# Minibinder replacements against a Pseudomonadota iron transporter

Target, an iron transporter from Pseudomonadota: MKKQITLTTLGLLISSMANAGEHPIGDPVEKNGMELAAVYLQPVKMEPMLPGMMQPSDIHLEADIHAIKGNKNGFGEGEWIPYLSIDYEIRKQGSDWRTFGSFMPMVASDGPHYARNIKLDGAGKYELRYHIEPPPINGFYRHTDKETGVGKWWQPFDLKWEFTYLGAGKKGGY

Starting binder: MTKNEKKYEAMDLLPEVLWEGGDIEEAIEEIAEILGERKAEVLRKALEAYMAGDRRIRFFIFEMVEELLDEE

This is the structural model for those sequences.
């Protein structure tokens, strides 16, 4: 009881500061033994710095993907799913503006995730699409024997959301 | 069509090939109408590498296409 109270109090203070900077996009989705969420926050600095990553940006867009209970591919509940290939498409409603790209795996103080700094087209409503491919495309193997094998990987799939970006300098609008 | 309309039309072909099982040859023919044959052939090699699972090309394929579309 004492430990839970202490952790809860400390966690609320930290979560409040972190939540002020993070913006969930829609609701998380459960699919293929995973919970998948889209989130954005302010742009961040990263290493390694590749040429395509040097452009000005408005948000740091994340795909947060963790196993749920009963995952058939060998992951325990809450485990991050490595080696995914995740591409995104963003379209601004009421405009012909759109952009495409791929997420990189990276790690922050709260753990590993998939993300990229992205330049948007000002405040407005946007449509977001993720295209997600399973780990074998990136060279990730699975056991298939009777004693240690895990289930077959799922087929590539898309997820879609909408979000409103309020623009730079407004609360919640990075 | 404007330059931006050509760019977005060409970029829309990428998901059809990369994600939805579309025919690479058909997409390259359409891209060649927009970009010309030389740029389309460069994109063919990138698309083939992407489909073969080249991890490094996957991080850049869309920006590379956009840059080729913006060049004269």
């Amino acid at each position: 009881m004492k430990k839970q109270i202490t952790l809860t109090t400390l966690g609320l203070l930290i979560s409040s500061m972190a939540n002020a900077g993070e913006h969930p996009i829609g609701d998380p989705v459960e699919k293929n033994g995973m919970e998948l969420a889209a989130v954005y926050l302010q742009p961040v600095k990263m290493e390694p710095m590749l040429p395509g990553m040097m452009q000005p940006s408005d948000i740091h867009l994340e795909a947060d993907i963790h196993a749920i209970k009963g995952n058939k591919n060998g992951f325990g509940e809450g485990e991050w799913i490595p080696y995914l290939s995740i591409d995104y498409e963003i379209r601004k409603q009421g405009s012909d503006w759109r952009t495409f790209g791929s997420f990189m795996p990276m790690v922050a103080s709260d753990g590993p995730h998939y993300a990229r700094n992205i330049k948007l087209d000002g405040a407005g409503k946007y449509e977001l699409r993720y295209h997600i491919e399973p780990p074998p495309i990136n060279g990730f193997y699975r056991h298939t024997d009777k004693e240690t094998g895990v289930g077959k990987w799922w087929q590539p799939f898309d997820l879609k959301w909408e979000f409103t970006y309020l623009g730079a300098g407004k609360k919640g609008g990075y | 069509m404007t330059k931006n309309e050509k760019k977005y039309e060409a970029m829309d072909l990428l998901p059809e090939v990369l994600w939805e099982g579309g025919d690479i040859e058909e997409a390259i023919e359409e891209i060649a109408e927009i970009l010309g044959e030389r740029k389309a052939e460069v994109l063919r090699k990138a698309l083939e590498a992407y489909m073969a699972g080249d991890r490094r090309i996957r991080f850049f394929i869309f920006e590379m296409v956009e840059e080729l579309l913006d060049e004269e």

All structures and binding effects here are predictions rather than measurements, and they may be mistaken.

## Candidate 1: L18H/G53A

L18H/G53A comes out far behind the starting binder, which is the initial template, in the prediction. Binder L18, in helix 1, only grazes target E133, and binder G53, in a loop, only grazes target I137. The candidate cannot be placed reliably on the target, and such faint contacts do not explain why. The binder's own fold may suffer, since glycine allows loop shapes that alanine resists, but the pair does not show which replacement is responsible.

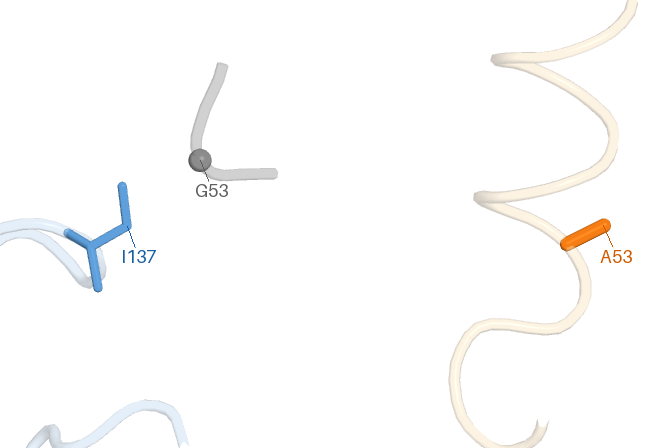
G53A near target I137, with the candidate overlaid on the template's pose; the old side chain is gray, the new one orange and the target's residues blue. Throughout, dashed lines are the polar contacts of just the one model drawn; only those that persist from model to model count as bonds in the text.

## Candidate 2: D12Y

D12Y is expected to hurt binding. In the template, this helix 1 aspartate forms salt bridges with target R91 and R98. Tyrosine puts a large neutral ring where a negative charge faced those arginines, which may be why no dependable binding mode emerges. The template keeps D12.

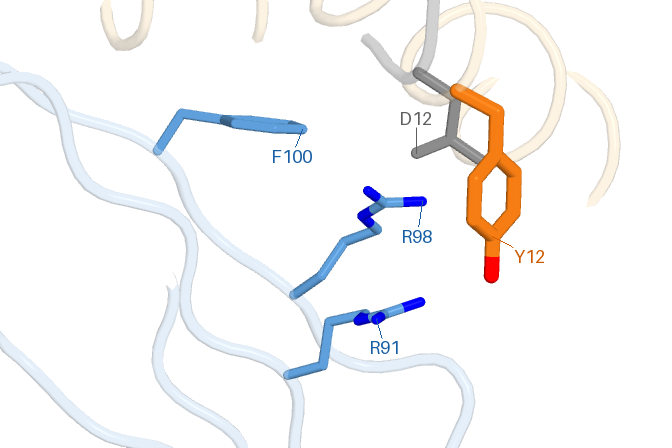
D12Y with target R91, R98 and F100.

## Candidate 3: L18R

The predicted effect of L18R is negative. Arginine could in principle pair with target E133, which the leucine just brushes, but the complex becomes too uncertain to show any such pairing. Perhaps the leucine matters more to the binder's own packing than to the interface. The replacement is dropped.

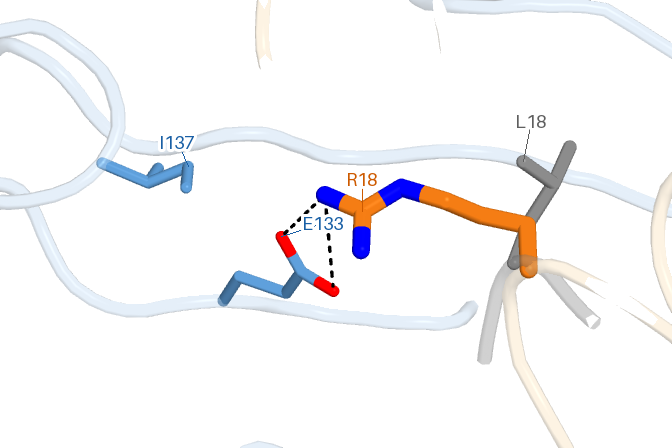
L18R with target E133 and I137.

## Candidate 4: L18Y/F62L

With L18Y/F62L, the candidate falls far behind in the prediction. While binder L18 is marginal to the interface, binder F62 in helix 4 lies against target D87, F100 and G101. Leucine keeps that position hydrophobic but gives up the flat ring, and tyrosine adds bulk at position 18. The model settles on no clear arrangement, and this candidate alone cannot separate the two effects. Neither replacement is kept.

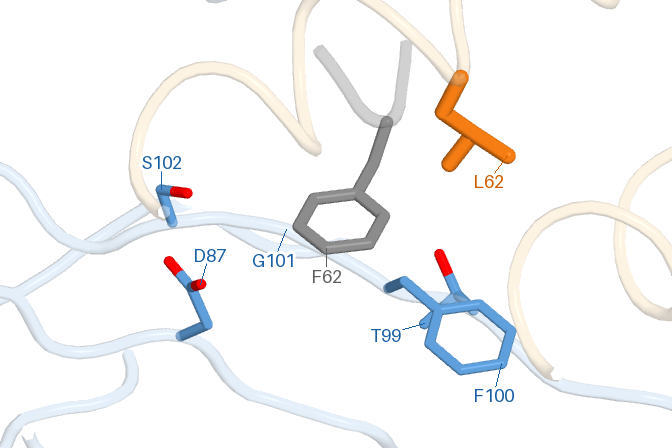
F62L with target D87, T99, F100, G101 and S102, the candidate overlaid on the template's pose.

## Candidate 5: R58F

R58F comes out behind in the prediction. Binder R58, in helix 4, hydrogen-bonds to target S85, makes a backbone hydrogen bond with S102 and forms a salt bridge with E133. Phenylalanine offers neither charge nor side-chain hydrogen bonding to this polar patch, a likely reason that its placement on the target is unreliable. R58 stays.

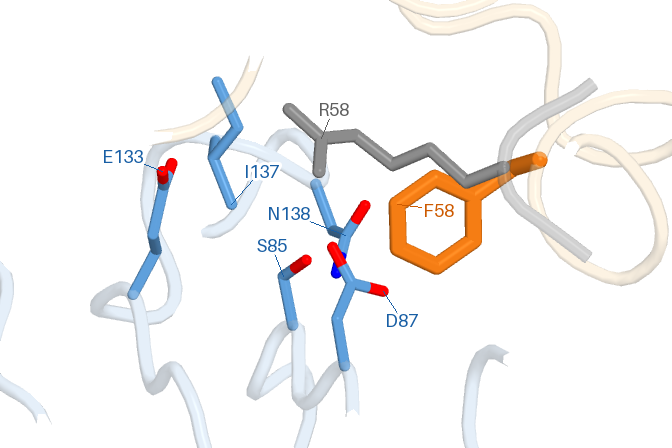
R58F with target S85, D87, E133, I137 and N138.

## Candidate 6: R58V

R58V is also expected to hurt, and it leaves the binding mode unresolved. Valine is short and nonpolar, so it cannot reproduce the arginine's links to target S85 and E133. Since a small hydrophobic residue and a large one both lose ground, the missing polar chemistry is a better explanation than size. The template is unchanged.

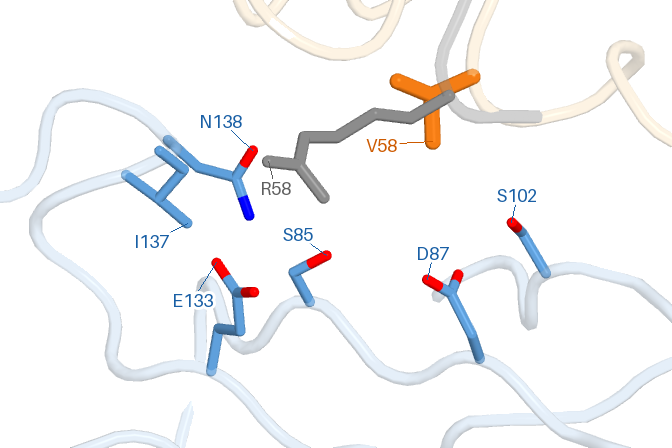
R58V with target S85, D87, S102, E133, I137 and N138.

## Candidate 7: F59R

F59R comes out about level with the template in the prediction. The helix 4 phenylalanine rests on target F103, M104 and P105 and has a backbone hydrogen bond with R116. The arginine only skims target S102, M104, P105 and R116.

Elsewhere, binder W19 gains contact with target F100, binder R58 with target I137, and binder E63 with target R116. These gains may offset the lost ring contacts. With no net benefit, the template keeps F59.

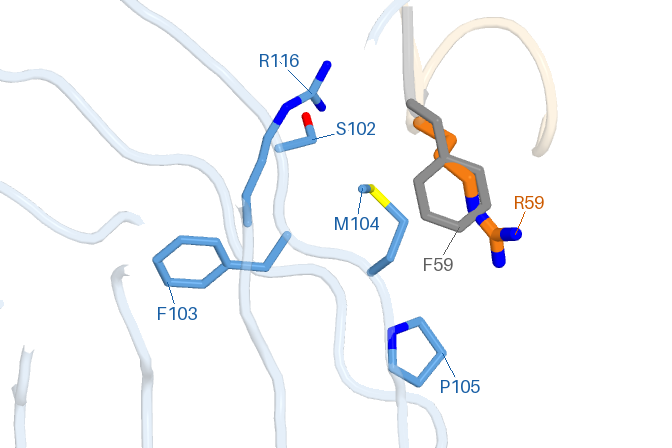
F59R with target S102, F103, M104, P105 and R116.

## Candidate 8: R58L/E63Y

R58L/E63Y has a large negative predicted effect. Binder R58 normally pairs with target E133, while binder E63, further along helix 4, touches target G52 and pairs with R116. The replacements remove both charges, and no trustworthy complex results. The loss fits the other nonpolar replacements at position 58, though the share due to E63Y is unknown. Both are discarded.

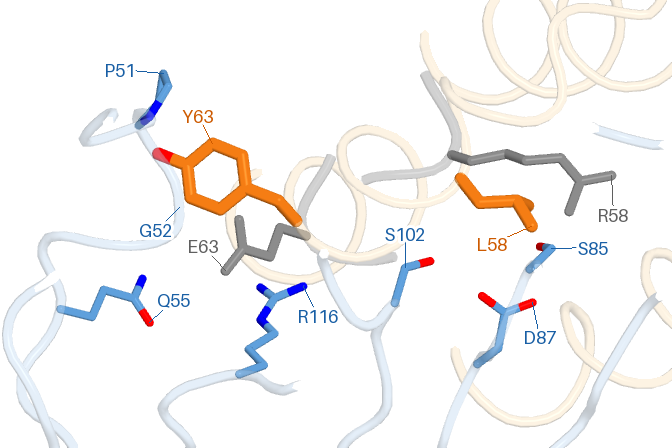
R58L/E63Y with target P51, G52, Q55, S85, D87, S102 and R116.

## Candidate 9: L18Y

On its own, L18Y lands far behind in the prediction, again without a well-defined position on the target. It is therefore enough to account for the setback in candidate 4, which says little about F62L. The leucine's slight touch on target E133 cannot explain so large an effect. Every candidate that puts a bulkier or more polar residue here loses ground, suggesting that L18 supports the binder's shape, and it stays.

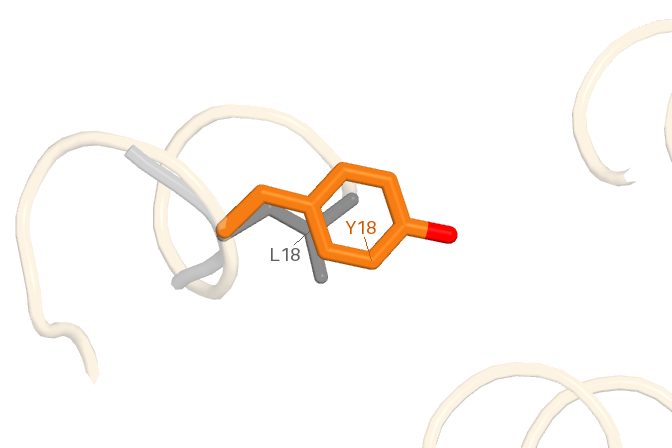
L18Y, with no target residue close enough to be drawn.

## Candidate 10: Y8N

Y8N comes out ahead in the prediction and becomes the template. The helix 1 tyrosine lies across target D96, W97 and R98, with a backbone hydrogen bond to R98. Asparagine stays against R98 and hydrogen-bonds to the backbone of D96.

Nearby, binder N4 gains a hydrogen bond to target D96, and binder K7 gains one to the backbone of target R98. In helix 4, binder R58 adds a salt bridge with target D87. In exchange, binder D12 loses its salt bridge to target R91, binder E20 its bridge to target R129, and binder Y50 its hydrogen bond to target D87. The smaller polar side chain may let helix 1 settle against exposed backbone where a target loop runs into a strand.

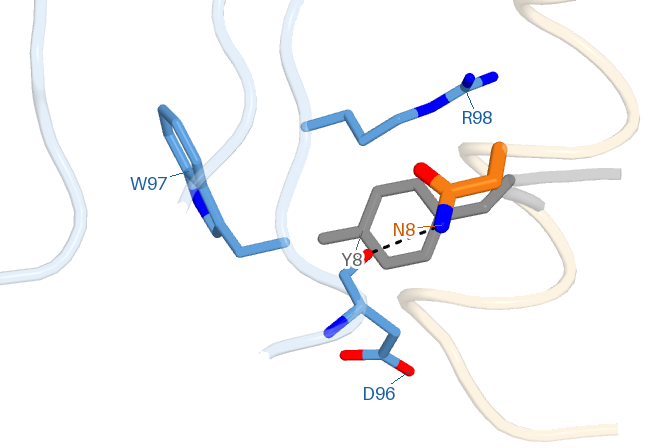
Y8N with target D96, W97 and R98.

## Candidate 11: F62I

F62I is expected to hurt binding badly. The binder's phenylalanine covers target D87, F100 and G101, whereas with isoleucine the model finds no convincing fit. Glycine has no side chain, so G101 probably leaves a flat stretch of strand that suits a ring better than a branched aliphatic group. Hydrophobicity alone appears insufficient, and F62 is retained.

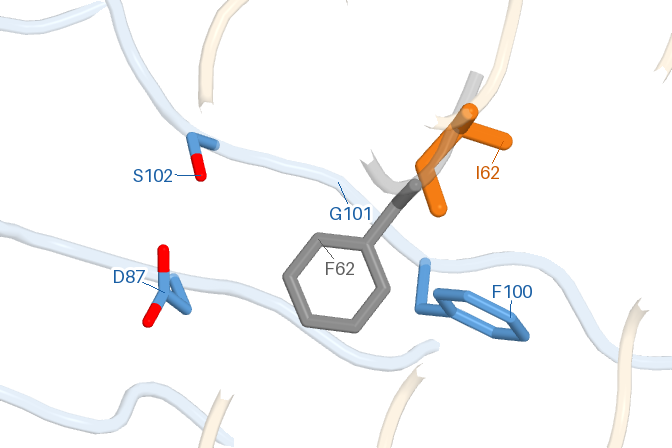
F62I with target D87, F100, G101 and S102.

## Candidate 12: W19Y

The predicted effect of W19Y is negative. In the template, this helix 1 tryptophan hydrogen-bonds to target D87 and sits against D87, F100, R129 and H131. Tyrosine preserves the hydrogen bond and the contacts with D87 and H131, and it reaches E133, but it gives up F100 and R129.

Binder F62 also loses touch with target D87, and binder E5 comes close to the like-charged target D96. Because the hydrogen bond survives, tryptophan's broader ring system is the likelier source of its advantage. W19 stays.

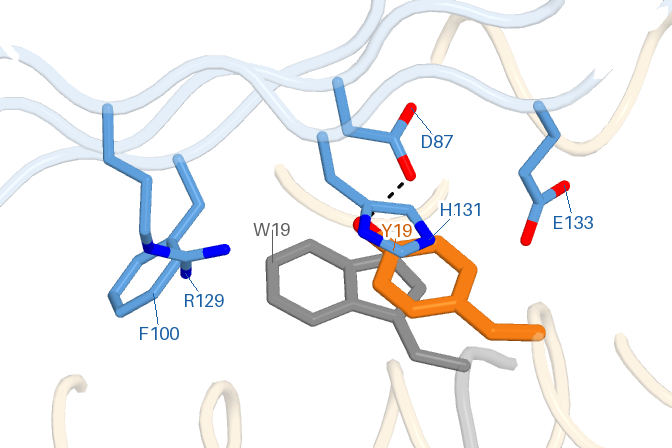
W19Y with target D87, F100, R129, H131 and E133.

## Candidate 13: N4Q

N4Q is expected to help, and it is carried forward. Near the start of helix 1, the asparagine hydrogen-bonds to target D96. Glutamine, one methylene longer, instead lies along target D96 and W97 and hydrogen-bonds to the backbone of R98. Binder K7 also gains contact and a hydrogen bond with target T99. The extra reach seems to outweigh a possible repulsion, as binder E5 now sits near target D96.

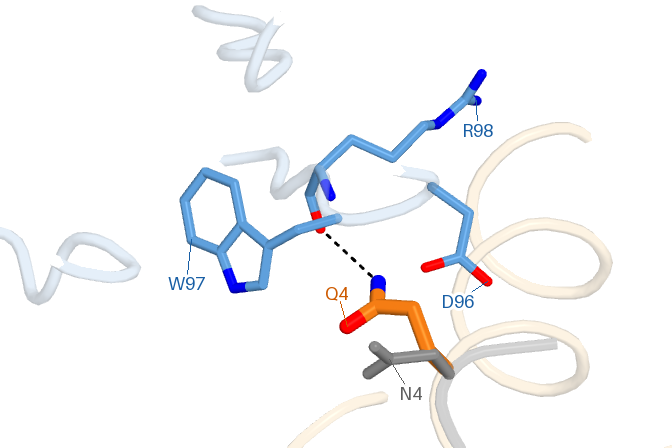
N4Q with target D96, W97 and R98.

## Candidate 14: E63D

E63D moves ahead in the prediction, giving a new template. The helix 4 glutamate touches target G52 and forms a salt bridge with R116. Aspartate keeps the bridge without the G52 contact, and binder F60 gains contact with target M104. A shorter acid may hold the same charge pair with less flexibility to lose, although the contacts do not establish this.

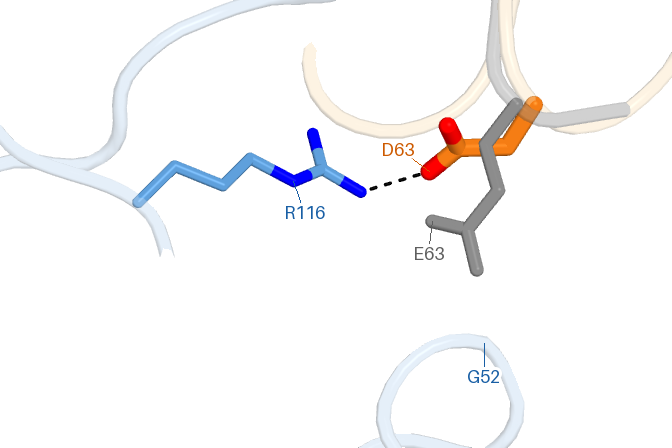
E63D with target G52 and R116.

## Candidate 15: D12E

For D12E the predicted effect is positive, and the replacement joins the template. Binder D12 has a salt bridge with target R98. Glutamate keeps it and also lies against target R98 and F100. Unlike the earlier tyrosine, it adds carbon surface while preserving the charge, which plausibly explains the different outcome.

The gain comes despite losses elsewhere: the backbone hydrogen bonds between binder N8 and target R98 and between binder R55 and target I137, and the contact of binder F60 with target M104.

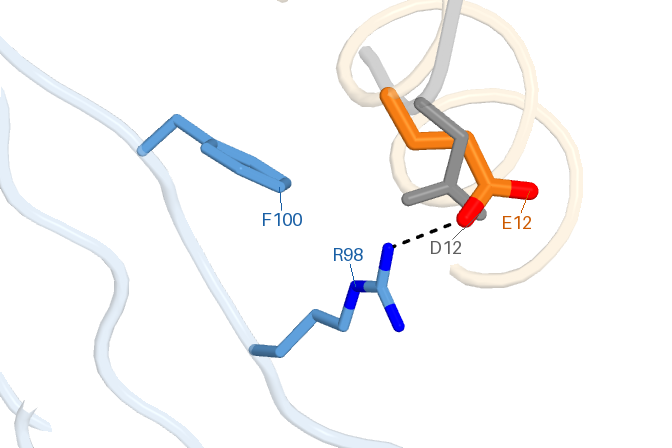
D12E with target R98 and F100.

## Candidate 16: M11Q/P15A

M11Q/P15A comes out ahead in the prediction, and both replacements are carried forward. In helix 1, binder M11 touches target T99 and F100, and binder P15 touches F100. Glutamine gives up T99 but stays against F100 and hydrogen-bonds to its backbone. Alanine keeps the proline's contact with F100.

Binder F60 regains target M104, while binder E12 loses its close packing against target R98 and F100 but keeps its salt bridge. The new hydrogen bond could help, as could removing a proline from within a helix. Neither replacement is tested alone, so the credit cannot be assigned.

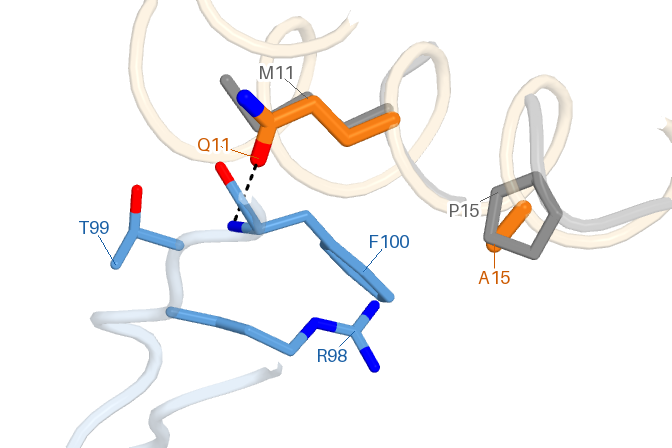
M11Q/P15A with target R98, T99 and F100.

## Candidate 17: F62H

F62H is expected to hurt. Histidine still meets target F100 and G101 but loses the phenylalanine's contact with D87. Binder F60 also comes away from target L50 and M104, and new contacts of binder E12 with target F100 and binder W19 with target Y88 do not make up the difference. Together with F62I, this suggests that the site favors a ring that is both broad and nonpolar. The template keeps F62.

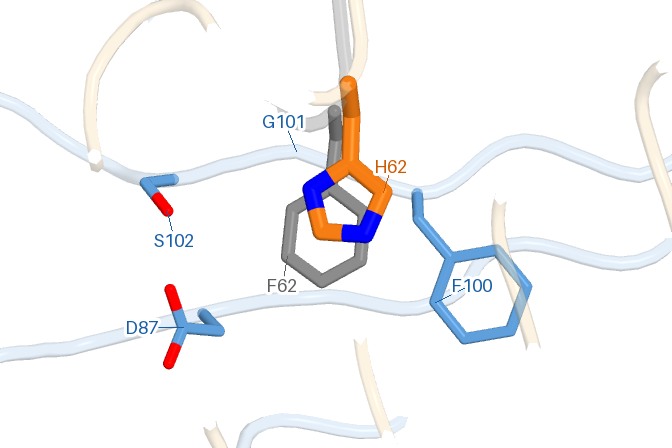
F62H with target D87, F100, G101 and S102.

## The final design

The best design is candidate 16, which carries N4Q/Y8N/M11Q/D12E/P15A/E63D. It comes out far ahead of the starting binder in the prediction, and its interface is modelled with confidence.

Final binder: MTKQEKKNEAQELLAEVLWEGGDIEEAIEEIAEILGERKAEVLRKALEAYMAGDRRIRFFIFDMVEELLDEE

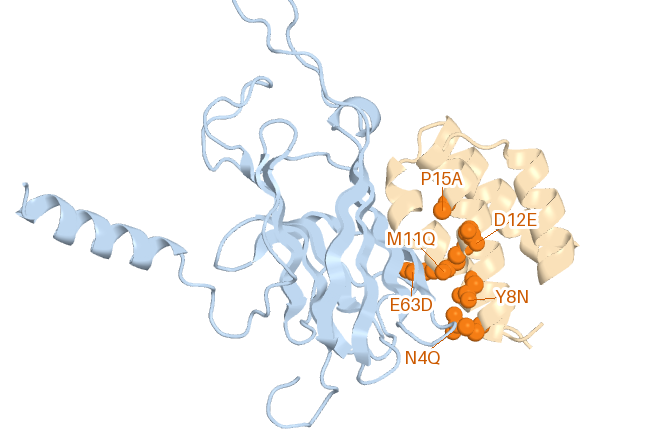
The whole final complex, with the target pale blue, the binder pale orange and the side chains that differ from the start as orange spheres.

## What the predictions favor for this target

Binder helices 1 and 4 carry the modelled interface. At its center, the predictions favor large aromatics around target D87, F100 and G101: tryptophan at binder position 19 and phenylalanine at 62. Binder F59 and F60 cover target L50, M104 and P105, although position 59 tolerates arginine.

Along target D96 to F100, the predictions favor amide side chains that can hydrogen-bond to exposed backbone, namely glutamine at binder position 4 and asparagine at 8. Glutamine at 11 and alanine at 15 are favored as a pair.

The favored charges complement the target's: binder R58 faces target D87 and E133, binder E12 faces R98, and binder D63 faces R116. Length matters too, with the longer acid preferred at 12 and the shorter at 63.

The predictions argue against nonpolar residues at binder position 58, tyrosine at 12 or 19, and isoleucine or histidine at 62. They also favor leaving binder L18 in place, even though it has little contact with the target.